# Substitutions in a nanobody against a Cellulomonas thioredoxin family protein

The starting design is a 118-residue nanobody that settles into no reliable position on its target, a thioredoxin family protein from Cellulomonas. All structures and binding outcomes here are computed, not measured.

Target: MLEIPGATTGAPIPRVTVVRSPACHLCDSALQTLGRLREVVALDVEVLEIGSEQGARLVAEHRPPMSPLVLLDDAFVSSGKLRVGHLIDLLRERGSDVHLAAVR

Starting design: QVQLVESGGGLVQPGGSLRLSCAASGFRIDGYFMTWVRQAPGKGPEWIAVIFASVVVYRTDSTKGRFTISRDNAKNTLYLQMTSLKPEDTALYYCAKKEGIFSEPDYRGPGTQVTVSS

Modelled complex:
């Protein structure tokens, strides 16, 4: 269980879904970048294999040209290289808090 | 293979402006916490600002409103726009890469000297 600030507002924590392929450098990079993002934003990260039932369904629905497929909740964010700036913009538009580092 | 190279420093009069650049190679800056740090002679390092992607996550009070951290992902370059420069801003300025927001930097550049004097 992740302890993420913002859960006290009663709003659901936004979910980022990553549908990944095996042996995928961009998938690894995206997951590492999302790990860093979680230090400043309350979010849940769900990882699906492209061969799983739900992973395959999402790929059929969104038809991404490359792995990984990244969604915010059910909305498309990117395919291939994670566009982390775009993801942050979407999170802010939804009212998600972005943590500021403590000033010490 | 990771390299950070700063430029844009120099001698400037009080009230002047400079833009520092930090060209990165061997990694993509938009996926990491990036920071500007300055160190004046005989003083410890001072963290100026930290950026992650498009978000400034920390700014020190002493330069707030005068210094702006930014980046250009296409050029893989970090910037520090400095305005209203004061003699106390005289320092070696360097950029650094961080794995986490509270981590020590894992790579830094050699720095660029900024000297503010009349």
């Amino acid at each position: 269980m992740l302890e993420i600030p913002g859960a006290t507002t009663g709003a659901p924590i936004p979910r980022v879904t990553v549908v990944r392929s095996p042996a995928c450098h961009l998938c690894d990079s995206a997951l590492q970048t999302l790990g860093r993002l979680r230090e400043v934003v309350a979010l849940d990260v769900e990882v699906l294999e492209i061969g799983s039932e739900q992973g395959a369904r999402l790929v059929a629905e969104h038809r991404p040209p490359m792995s990984p497929l990244v969604l915010l909740d059910d909305a498309f964010v990117s395919s291939g290289k994670l566009r982390v700036g775009h993801l942050i913009d979407l999170l802010r538009e939804r009212g998600s808090d972005v943590h500021l580092a403590a000033v010490r | 293979q990771v390299q950070l190279v700063e430029s844009g420093g120099g001698l400037v009069q009080p009230g002047g402006s400079l833009r520092l650049s930090c060209a990165a190679s061997g990694f993509r800056i938009d996926g990491y916490f990036m920071t500007w740090v300055r160190q004046a002679p005989g003083k410890g390092p001072e963290w100026i600002a930290v950026i992650f992607a498009s978000v400034v996550v920390y700014r020190t009070d002493s330069t707030k409103g005068r210094f702006t951290i930014s980046r250009d992902n296409a050029k893989n370059t970090l910037y520090l726009q400095m305005t209203s420069l004061k003699p106390e801003d005289t320092a070696l300025y360097y950029c650094a890469k961080k794995e986490g927001i509270f981590s020590e930097p894992d790579y830094r550049g050699p720095g660029t000297q900024v000297t503010v004097s009349s």

Numbering is sequential along each chain and follows no antibody scheme. Each variant is compared with its parent, the best design so far, and every substitution is in the binder.

## G31D

Q: Is binding impaired by G31D?

A: Not at all; it is predicted to be enhanced. The binder now takes a defined position, with the backbone of D31, in CDR1, hydrogen bonding to target R36. That bond needs no particular side chain, so replacing a flexible glycine may help by steadying the loop. G31D is carried forward.

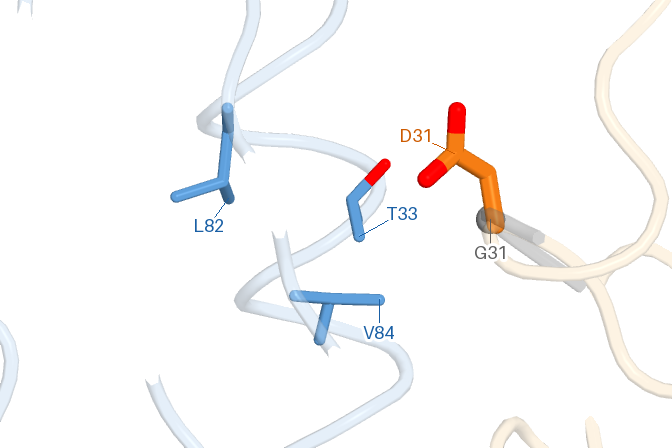
G31D near target T33, L82 and V84, with old side chains in gray, new ones in orange and target residues in blue. In every panel, a dashed line is a polar contact in that particular model; a bond that most other predictions lack is treated as absent in the text.

## R28D+I101L

Q: True or false: compared with the parent, R28D+I101L changes binding very little.

A: False; predicted binding improves greatly. In CDR1, R28 hydrogen bonds to the backbone of target L82 but holds its positive charge near target K81 and R83. D28 instead forms a salt bridge with K81, and binder D31 gains one too. In CDR3, L101 meets target E39 just as isoleucine does. Turning repulsion into attraction is a plausible explanation, though neither substitution is tested alone. Both are kept.

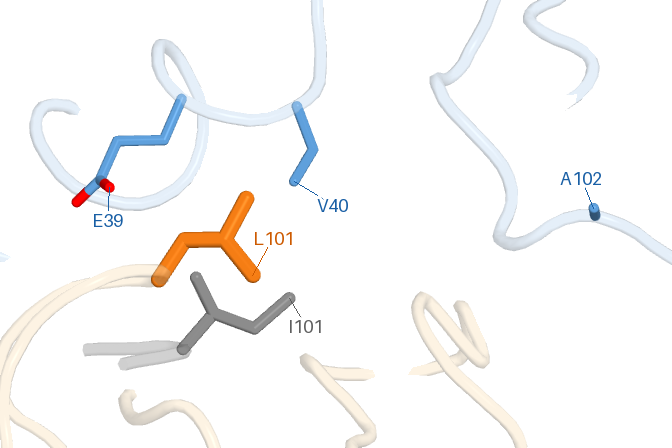
I101L beside target E39, V40 and A102.

## R59I

Q: Will R59I let the binder engage the target more strongly?

A: Yes, more strongly, as modelled. Neither side chain at this CDR2 position makes lasting contact with the target, so the contacts do not explain the gain. R59I joins the parent.

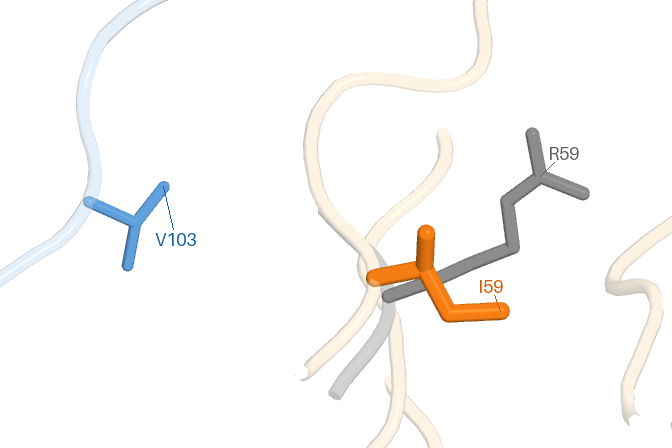
R59I with target V103.

## D31A+Y32A

Q: Is D31A+Y32A a gain or a loss for binding?

A: Seemingly a large loss, by prediction. A31 keeps the backbone bond to target R36 but loses aspartate's salt bridge to target K81, along with its hydrogen bond and packing with target T33. Binder Y32 lies against R36, which A32 only grazes. Either truncation could be responsible, and the parent stands.

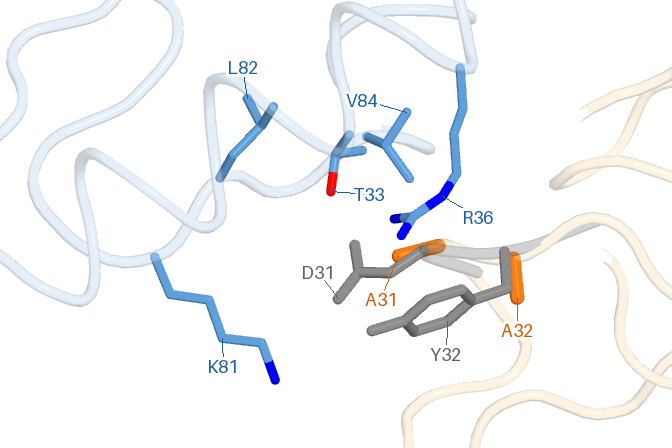
D31A+Y32A with target T33, R36 and K81.

## D31Q+F52V

Q: Does the D31Q+F52V variant bind better or worse than the parent?

A: Far worse; predicted binding drops sharply, and the binder no longer has a dependable placement. In the parent, D31 links target T33, R36 and K81, while F52 in CDR2 rests against target R36, L37 and V84. Removing both a charge and an aromatic ring probably costs too much, though their shares are unknown. Neither substitution is kept.

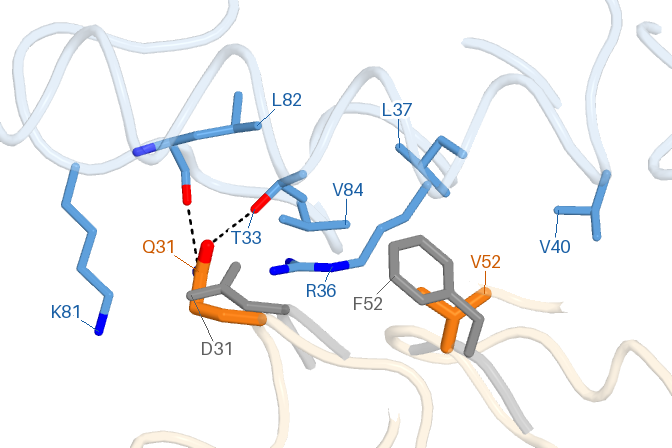
D31Q+F52V among target T33, R36, L37, K81 and V84.

## V57T

Q: Would V57T be preferred over the parent for engaging the target?

A: No, the parent is predicted to bind better. V57 in CDR2 sits against target V40. T57 trades this for a backbone-to-backbone hydrogen bond with target V103, and binder S54 loses its backbone bond to target R92. Threonine is about valine's size, so its polarity may be what suits this hydrophobic spot less well. Valine stays.

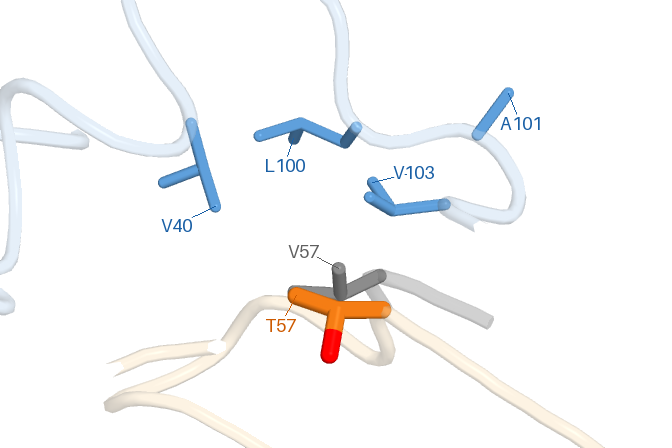
V57T near target V40, L100, A101 and V103.

## L101E

Q: Is binding impaired by L101E?

A: Yes, computed binding is impaired. E101 retains the backbone bond to target E39 and gains a salt bridge with target R104, but it replaces leucine's packing against E39 with a like charge close by. Binder Y58 also loses contact with target V103. These costs apparently outweigh the new bridge, and leucine stays.

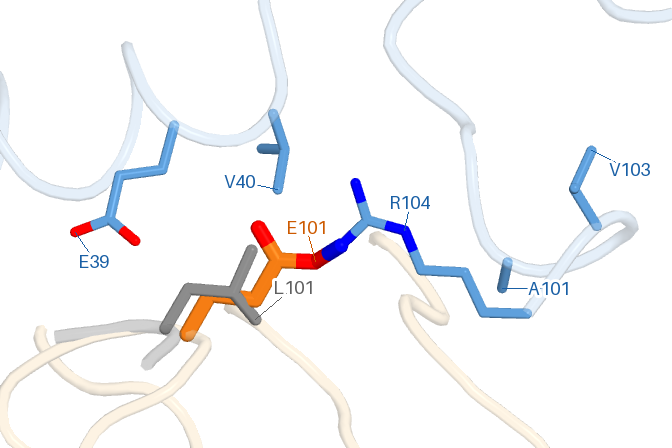
L101E with target E39, V103 and R104.

## Y32E

Q: True or false: Y32E leaves binding much as it is in the parent.

A: False; predicted binding deteriorates greatly. Tyrosine's packing against target R36 gives way to a salt bridge, and binder D31 loses its hydrogen bond to target T33. A broad ring against this arginine seems to be worth more here than an opposite charge. The parent is unchanged.

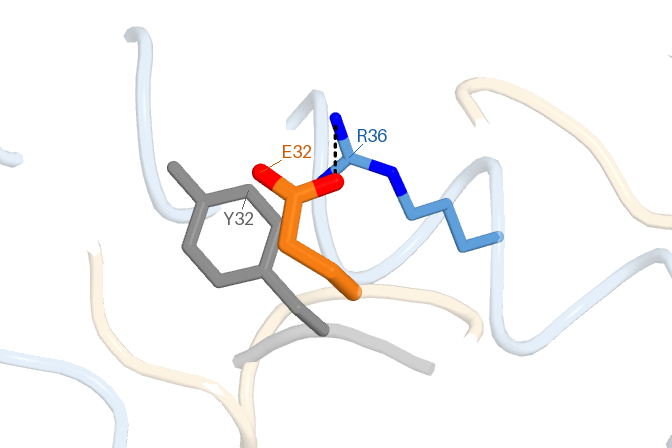
Y32E beside target R36.

## S54N+G100E

Q: Will S54N+G100E let the binder hold the target more strongly?

A: No, it is expected to hold about as strongly. In CDR2, S54 makes backbone and side-chain hydrogen bonds to target R92, whereas N54 bonds to target D89. In CDR3, position 100 only brushes target E39 either way. Binder D28 and F52 gain packing with target K81 and I88 respectively, while binder L101 loses its packing with E39. The changes may cancel, and neither substitution is kept.

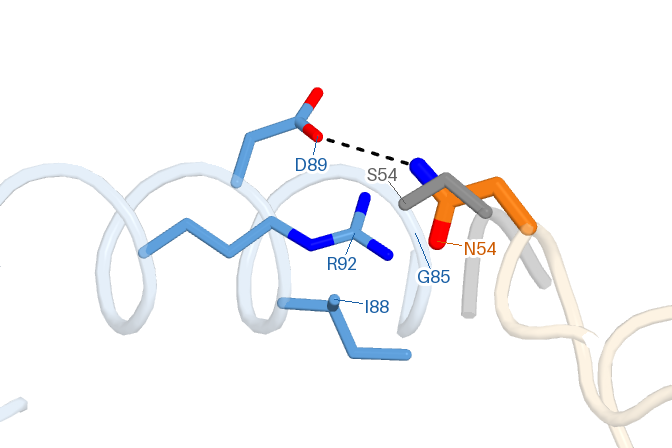
S54N near target G85, I88, D89 and R92.

## F52L+V57I

Q: Would you call F52L+V57I a gain or a loss for binding?

A: Seemingly a loss, and a large one as computed. L52 still touches target L37 but no longer R36 or V84, while I57 keeps target V40 and adds A101. Binder D28 gains a salt bridge to target R83, and binder D30 a bond to the backbone of target G85. However, binder D31, S54 and E99 each lose hydrogen bonding. The binder may shift without the ring at 52, though V57I could contribute. The parent stands.

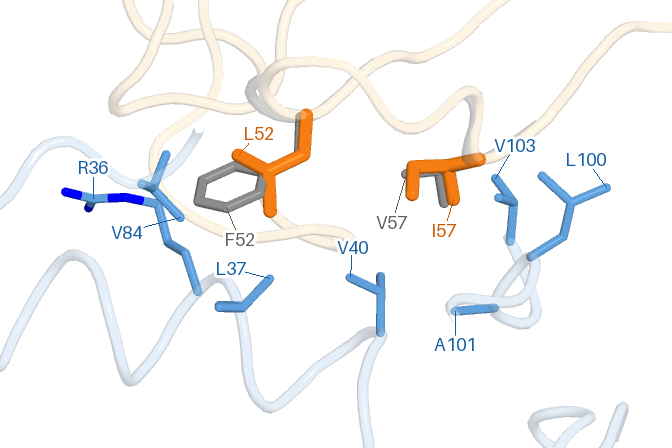
F52L+V57I among target R36, L37, V40, V84 and A101.

## Y58L

Q: Suppose I am deciding whether to order Y58L. Does it bind better or worse than the parent?

A: Worse; modelled binding drops. Y58 in CDR2 leans on target V103, while the shorter leucine finds no steady partner. Binder D31 also loses its hydrogen bond to target T33, and binder L101 its packing with target E39, suggesting that the tyrosine helps seat the other loops. Y58 is retained.

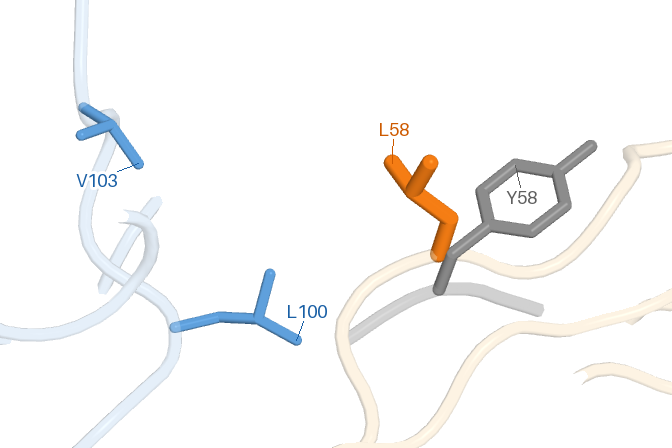
Y58L near target L100 and V103.

## V55I

Q: Would V55I be preferred over the parent?

A: Yes, it is predicted to bind better. Both side chains at this CDR2 position nestle against target I88 and V98. With the partners unchanged, isoleucine's extra carbon may simply fill the hydrophobic space more fully. V55I is carried forward.

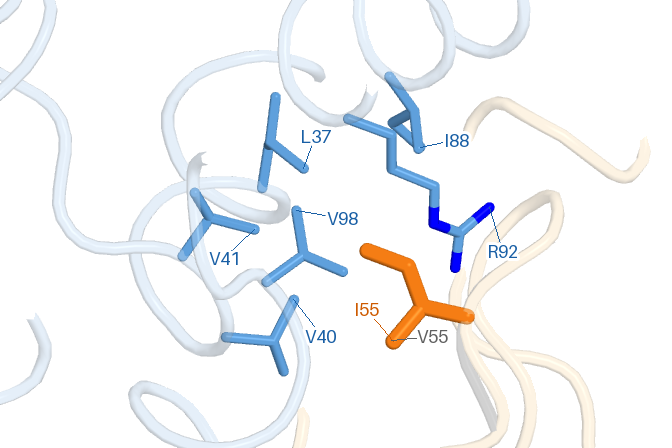
V55I among target L37, V40, I88, R92 and V98.

## V56I

Q: Does V56I impair binding?

A: No, predicted binding is preserved. V56 in CDR2 has no stable target contact, and I56 reaches target L2. A touch so near the end of the target chain may be worth little. The parent keeps valine.

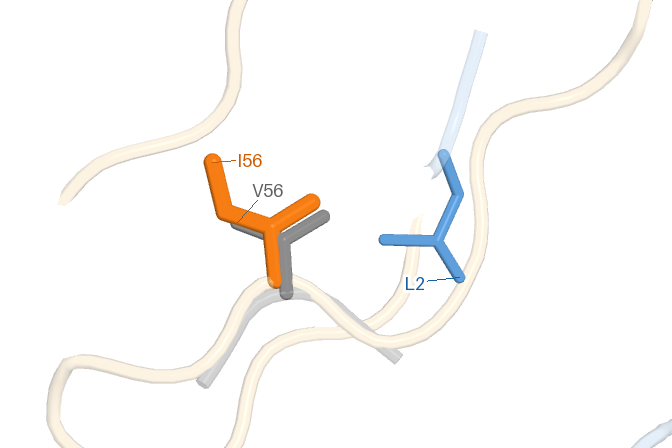
V56I beside target L2.

## E99Q

Q: True or false: compared with the parent, E99Q changes binding very little.

A: True, according to the prediction. E99 in CDR3 holds target R36 through a backbone hydrogen bond and a salt bridge. Q99 keeps the first and replaces the second with a hydrogen bond, while binder L101 gains contact with target A102. The charge therefore seems dispensable, but with no gain, E99 stays.

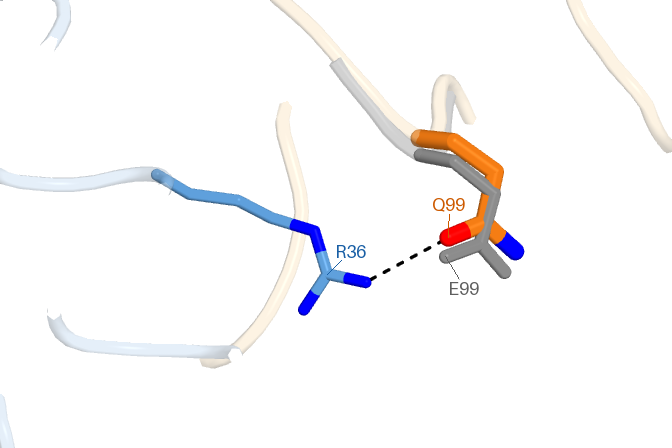
E99Q beside target R36.

## A53P+L101Q

Q: Will A53P+L101Q let the binder engage the target more strongly?

A: No, far less strongly, as modelled. In CDR2, P53 presses against target V84 and I88, which alanine scarcely reaches, and Q101 keeps leucine's contacts with target E39. Binder D30 gains bonds to the target backbone at V84 and G85, and binder F52 gains contact with I88. These contacts do not explain the loss. Proline might strain the loop, or glutamine might be costly to bury. Neither is kept.

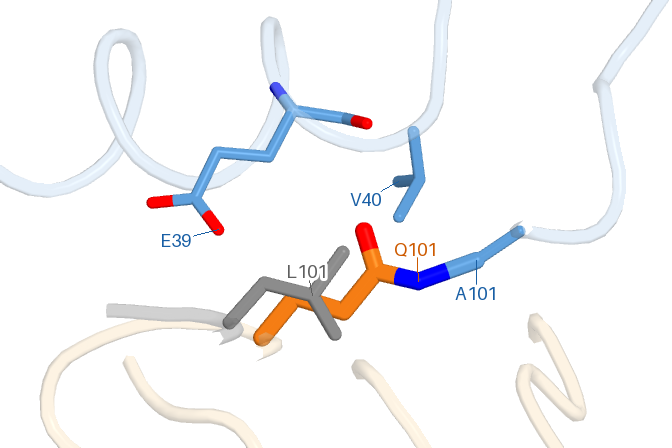
L101Q near target E39, V40 and A101.

## F102L

Q: In your view, is F102L a gain or a loss for binding?

A: Seemingly neither; the prediction is a wash. Both side chains at this CDR3 position merely skim target E39, so the ring probably adds little to the interface. The parent is retained.

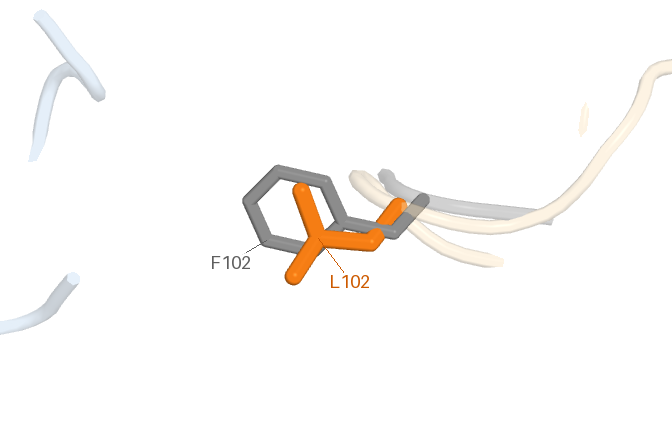
F102L, with no target residue close enough to be drawn.

## The best design

The best design is the start plus R28D+G31D+V55I+R59I+I101L. It is predicted to bind far better than the start, through a confidently modelled interface.

Final design: QVQLVESGGGLVQPGGSLRLSCAASGFDIDDYFMTWVRQAPGKGPEWIAVIFASIVVYITDSTKGRFTISRDNAKNTLYLQMTSLKPEDTALYYCAKKEGLFSEPDYRGPGTQVTVSS

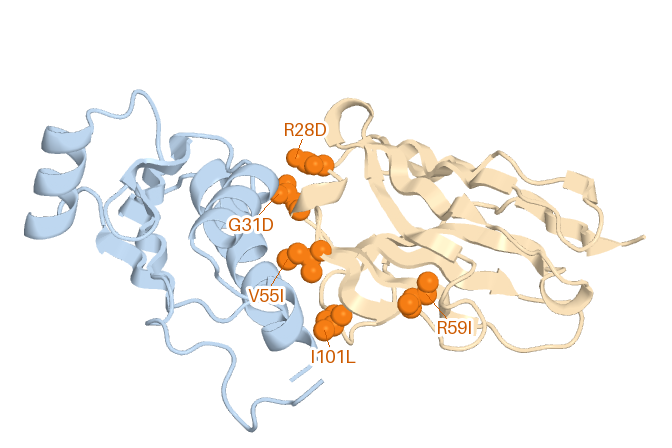
The whole final complex, with the target in pale blue, the binder in pale orange and side chains that differ from the start as orange spheres.

## What this target wants from a binder

The predictions favor aspartates at binder positions 28 and 31, facing target K81, with D31 also bonding to target T33. They favor aromatic rings around R36 on the target's helix, supplied by binder Y32, F52 and the untested F33, which also covers target E39 and V40. Binder position 99 bonds to R36 as either glutamate or glutamine.

In CDR2, they favor hydrophobic packing: F52 against target L37 and V84, I55 against target I88 and V98, and V57 against target V40, with tyrosine retained at 58. Binder S54 adds hydrogen bonds to target R92, and binder L101 offers an uncharged side chain and a backbone bond to target E39. Isoleucine is preferred to arginine at binder position 59 for no evident reason, while 56 and 102 tolerate the hydrophobic swaps tried.

The predictions disfavor like charges near target K81, R83 or E39, a polar side chain at binder position 57, and variants that remove the rings at 32, 52 or 58, although 52 is never changed alone. They also disfavor A53P+L101Q. A new salt bridge or extra contact does not by itself improve predicted binding, especially when existing packing is lost.